Designing a minibinder against molybdopterin synthase

Target, the catalytic subunit of molybdopterin synthase from Alphaproteobacteria: MIKISIQNEEFDVTAEIKQLSSKSIGAIATFCGMVRDSSKDSSLISLTLEHYPGMSEATLEEIAQKAKKEWPIDSITIVHRVGRLKPEEMIVFVGCASAHRHAAFDGCQYIMDYLKTDAPFWKAEETKGGRTWVSERENDKAAKKRWHLEESN

Starting binder, 93 residues: QEEEEEELEEKNYKRFRKLLKEVFEELKEKKEEFEEALRRGDEDDKGANERLFEAFKKMRNKLFKFIKKHFKNEKVIREAYKEFKKVFKKLLQ

The site combined helical residues (M55, E62), strand residues (E50, W122, R131, W133) and loop residues (Y52, P120) of the target. The binder's second helix lay along target residues 129 to 133 and reached toward Y52, while its third helix covered W122 and extended to E62. All structures and binding effects described here were computed, and none has been tested by experiment. Each candidate was made from the best design so far, called the reference, and compared with it. Changes are always to the binder.

1. This candidate changed K to S at position 57 and I to F at position 67, both in the second helix. K57 had formed a salt bridge with target E50 and rested on target W133, while I67 grazed target Y52. Predicted affinity stayed about level, and the reference was kept. S57 hydrogen-bonded to target W133 and F67 packed against target Y52, but binder K85 lost its backbone bond to target F121. Gains and losses may have cancelled.

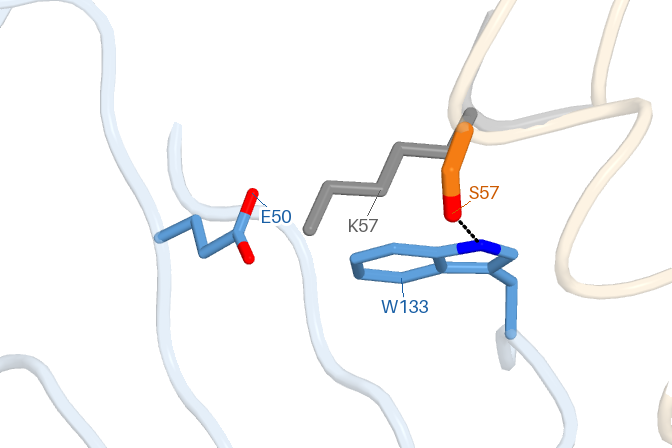
K to S at position 57 beside target E50 and W133, with the old side chain gray, the new one orange and target residues blue. Dashes in these pictures mark polar contacts in a single prediction; the text goes by what most predictions agree on, which may be fewer bonds.

2. E became D at position 54, shortening a second-helix residue that paired with target R131. The candidate ranked about the same and was set aside. D54 kept the salt bridge, suggesting that either acid could reach the long, flexible arginine.

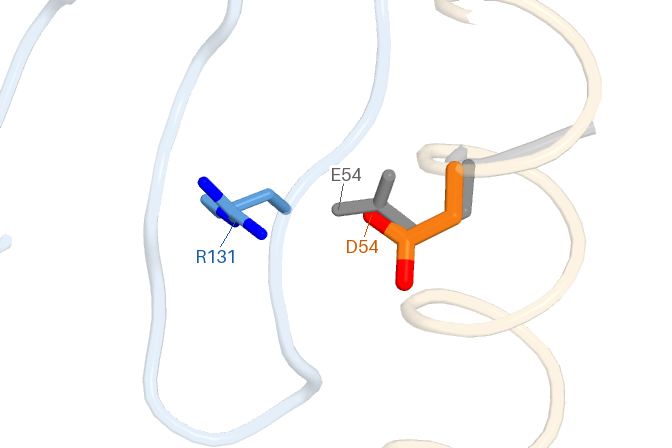
E to D at position 54, with target R131.

3. In the third helix, F became M at position 84, where the ring had lain against target W122. Computed binding went up, making this the reference. M84 still touched that tryptophan, while binder I77 gained contact with target M55 and binder Y81 bonded to the backbone of target P120. The flexible methionine perhaps let the helix settle more closely.

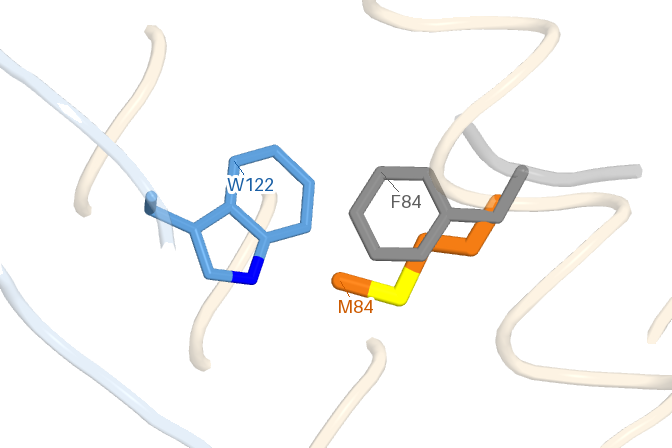
F to M at position 84, with target W122.

4. The changes were E to R at position 50, E to A at 54 and R to H at 78. Both glutamates had formed salt bridges with target R131, and binder E50 also bonded to its backbone. R78 had paired with target E62. The candidate ranked far worse and was dropped. No reliable binding arrangement emerged. Placing a positive charge by target R131 while removing both of its acidic partners was a plausible cause, though no change was tested alone.

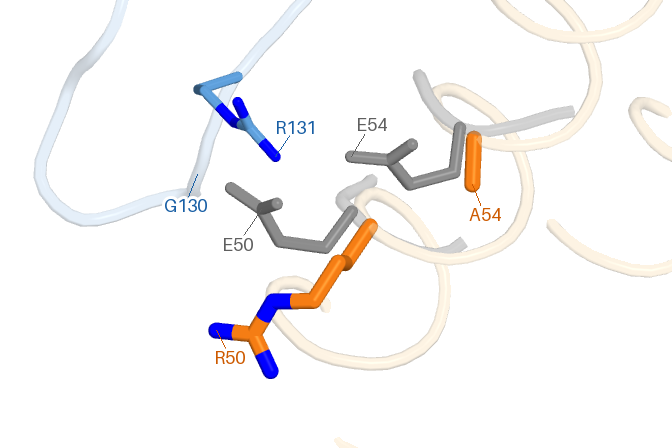
E to R at position 50 and E to A at 54, overlaid on the reference pose near target G130 and R131.

5. Along the third helix, E became I at position 74, R became Q at 78 and L became I at 92. E74 had made no lasting target contact, R78 had paired with target E62, and L92 had touched target W133 and S135. Predicted affinity rose, and all three changes entered the reference. I74 packed against target M55 and A58, Q78 touched target M55 and hydrogen-bonded to T59 and E62, and I92 stayed on target W133. Binder K75 took over the salt bridge to target E62. Fuller coverage of the target helix probably helped, although the credit could not be divided.

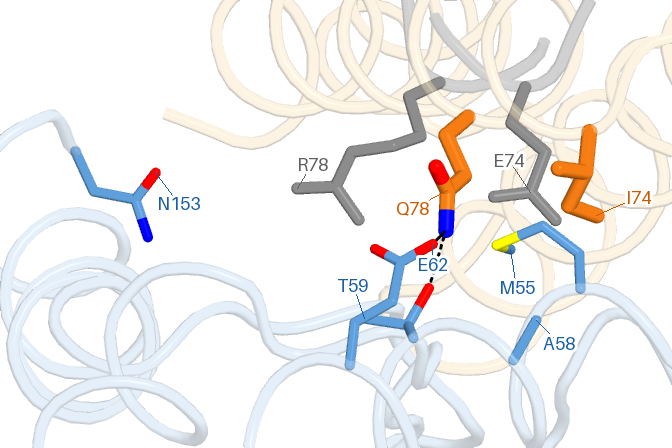
R to Q at position 78 and E to I at 74, with target M55, A58, T59 and E62.

6. This candidate changed R to Y at position 60 and Y to F at 81. R60, in the second helix, had paired with target E50 and lain against W122 and W133. Y81, in the third, had packed among target Y52, M55, P120 and W122, hydrogen-bonding to the last two. Computed binding went down, so the reference stood. Y60 touched only target W122, and F81 only target Y52 and M55. Losing the charge at 60, the hydroxyl at 81, or both could explain the decline.

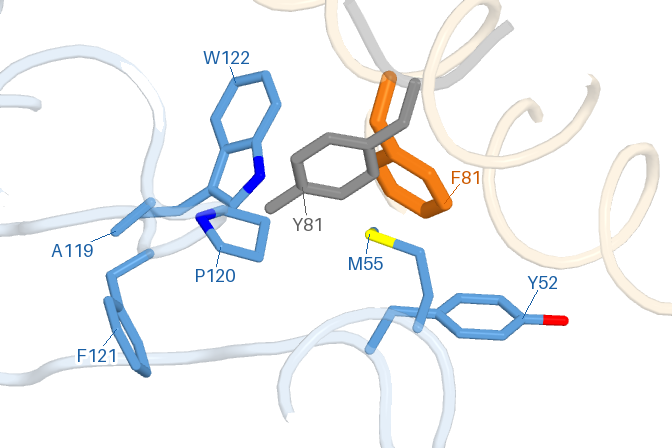
Y to F at position 81, with target Y52, M55, P120 and W122.

7. E became S at position 54, R became D at 60 and F became V at 88. The old residues had engaged target R131, target E50 with both tryptophans, and target W122, respectively. Predicted affinity fell sharply, and the changes were discarded. S54 had no steady partner, while V88 still touched target W122. D60 bonded to target Y52 but sat close to the like charge of target E50. Turning attraction into repulsion was a likely cost, possibly compounded by the two smaller side chains at 54 and 88.

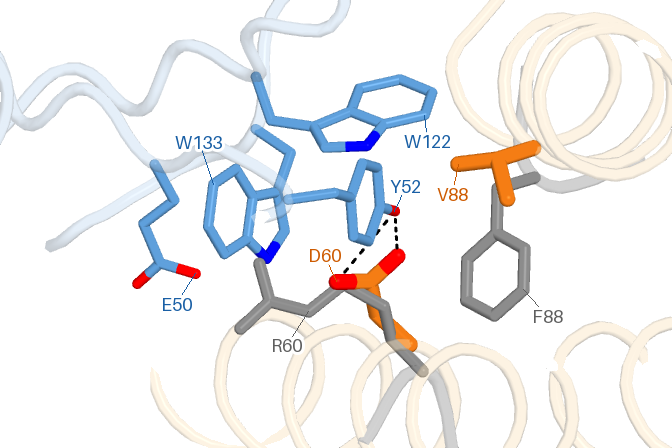
R to D at position 60 and F to V at 88, with target E50, Y52, W122 and W133.

8. In the second helix, F became K at position 53, K became R at 57 and R became K at 60. F53 had packed against target A124, R131, T132 and W133, while the two basic residues had paired with target E50. The candidate ranked far below the reference, which was retained. The model could not place it confidently. Since the swaps at 57 and 60 preserved charge, suspicion fell mainly on replacing a well-packed ring with lysine.

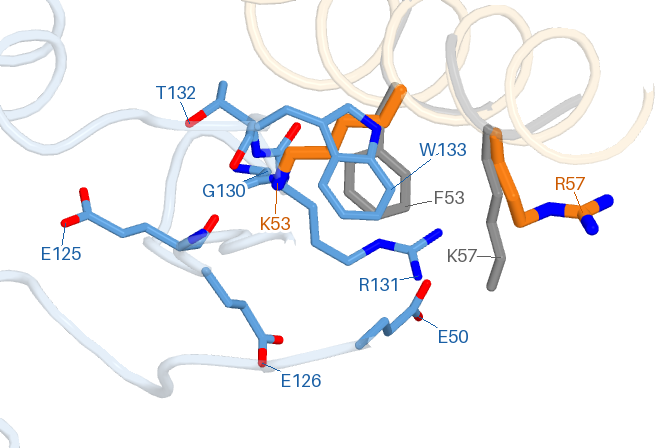
K to R at position 57 and F to K at 53, overlaid on the reference pose near target E50, R131, T132 and W133.

9. E became N at position 50, where the glutamate had touched target G130 and held R131 by both charge and a backbone hydrogen bond. Computed binding was essentially unchanged, as was the reference. N50 kept the backbone bond, but neither it nor binder E54 formed a salt bridge with target R131. Those bridges therefore seemed dispensable, hinting that candidate 4 had suffered from more than their loss.

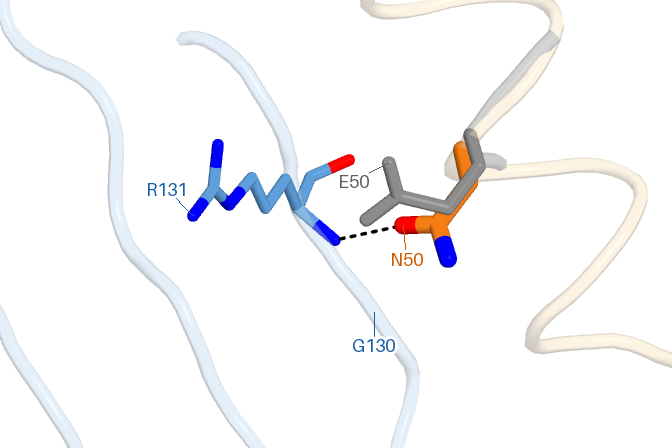
E to N at position 50, with target G130 and R131.

10. The changes were E to D at position 50, F to I at 56 and L's replacement, I, to K at 92. Binder E50 had engaged target G130 and R131, while F56 and I92 had both rested on target W133. The ranking barely moved, and nothing was carried forward. D50 preserved the salt bridge and backbone bond, I56 still touched target W133, and K92 had no stable contact. The packing at 92, near the binder's end, apparently contributed little.

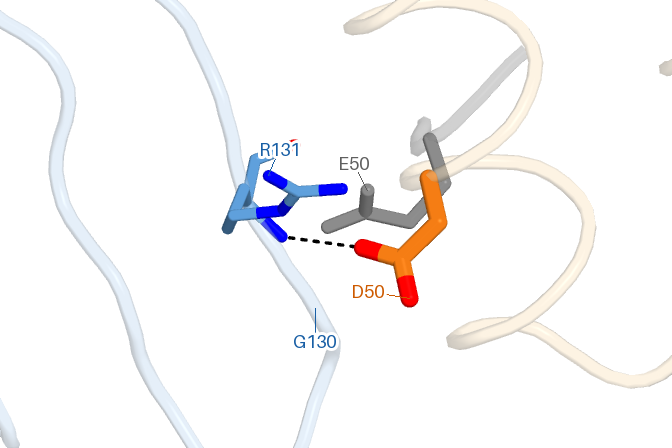
E to D at position 50, with target G130 and R131.

11. D became S at position 45, in the second helix, and I became Y at 74, in the third. D45 had only brushed target G129, whereas I74 had packed against target M55 and A58. Predicted affinity fell, leaving the reference in place. Both new residues kept the same partners, but binder I77 lost contact with target Y52. The bulkier tyrosine may have nudged the helix away, though the contacts gave no firm explanation.

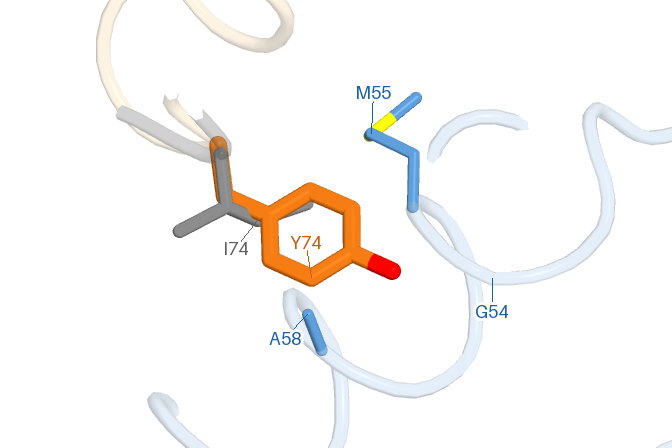
I to Y at position 74, with target G54, M55 and A58.

12. M became R at position 84, another test of this contact with target W122. Computed binding went down steeply, and methionine stayed. R84 still reached the tryptophan, but binder F64 lost it, and binder K57 lost target E50 and W133. A charge in this nonpolar cluster probably disturbed the neighboring helix, whereas both F and M had been accommodated.

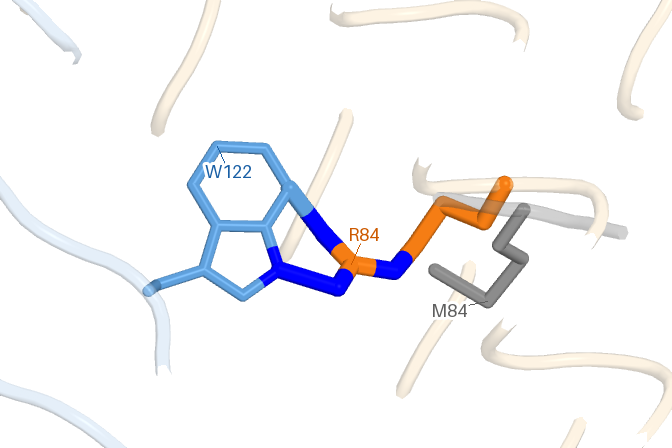
M to R at position 84, with target W122.

13. This candidate changed Q to R at position 78 and Y to R at 81. Q78 had bonded to target T59 and E62, and Y81 had sat among target Y52, M55, P120 and W122. It ranked far worse and was not kept. No dependable pose was found. Earlier references had carried R78, so the likelier cause was a charged side chain in the largely nonpolar pocket at 81.

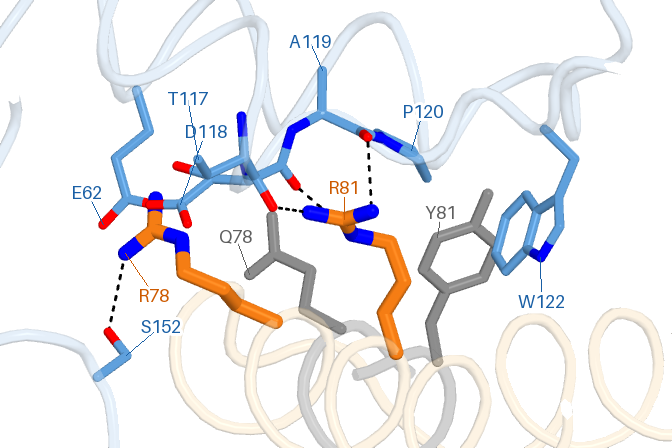
Y to R at position 81 and Q to R at 78, with target E62, P120 and W122.

14. F became R at position 53 and E became A at 54, replacing the ring against target A124 and residues 131 to 133, and an acid paired with target R131. Predicted affinity fell a long way, so the reference held. The binder's placement became uncertain. Candidate 9 had tolerated losing the salt bridge at 54, and candidate 8 had also put a positive charge at 53. Together they pointed to F53, without isolating it.

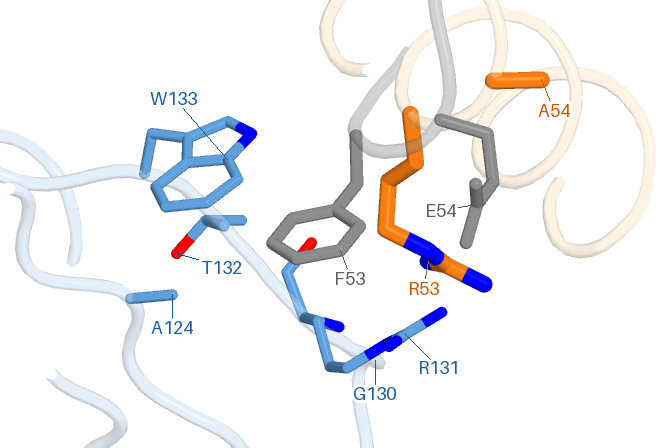
F to R at position 53 and E to A at 54, overlaid on the reference pose near target A124, R131, T132 and W133.

15. F became M at position 56 and Y became H at 81. F56 had rested on target W133, and Y81 had packed in its pocket with hydrogen bonds to target P120 and W122. The candidate ranked better and became the reference. M56 remained on target W133. H81 touched target M55 and P120 and, unlike F81 earlier, kept the hydrogen bond to W122. A compact polar ring may have suited the pocket, but methionine could equally have supplied the gain.

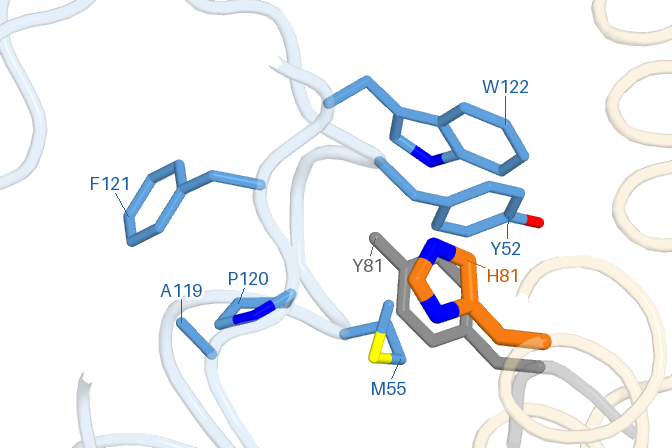
Y to H at position 81, with target Y52, M55, P120 and W122.

Candidate 15 was the best overall and ranked far above the start in predicted binding, with a confidently modeled interface. It carried M56, I74, Q78, H81, M84 and I92.

Final binder: QEEEEEELEEKNYKRFRKLLKEVFEELKEKKEEFEEALRRGDEDDKGANERLFEAMKKMRNKLFKFIKKHFKNIKVIQEAHKEMKKVFKKLIQ

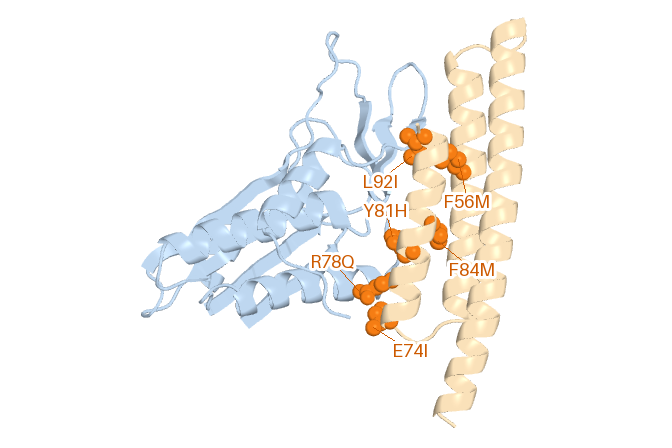
The final complex, with the target pale blue, the binder pale orange and side chains that differ from the start as orange spheres.

The predictions favored nonpolar cover for the target's two tryptophans: binder F53 and M56 on W133, and binder F64, M84 and F88 on W122. They also favored a hydrogen-bonding ring at binder position 81 and a basic residue at 60, opposite target E50. Against the target helix, the preferred combination was isoleucine at 74 and glutamine at 78, with binder K75 meeting target E62. Binder position 50 accepted E, D or N, each bonding to the backbone of target R131, and position 92 appeared forgiving. The clearest change to avoid was arginine at 84. Evidence from combined changes also argued against positive charges at 50, 53 or 81, an acid at 60 and a bulky ring at 74.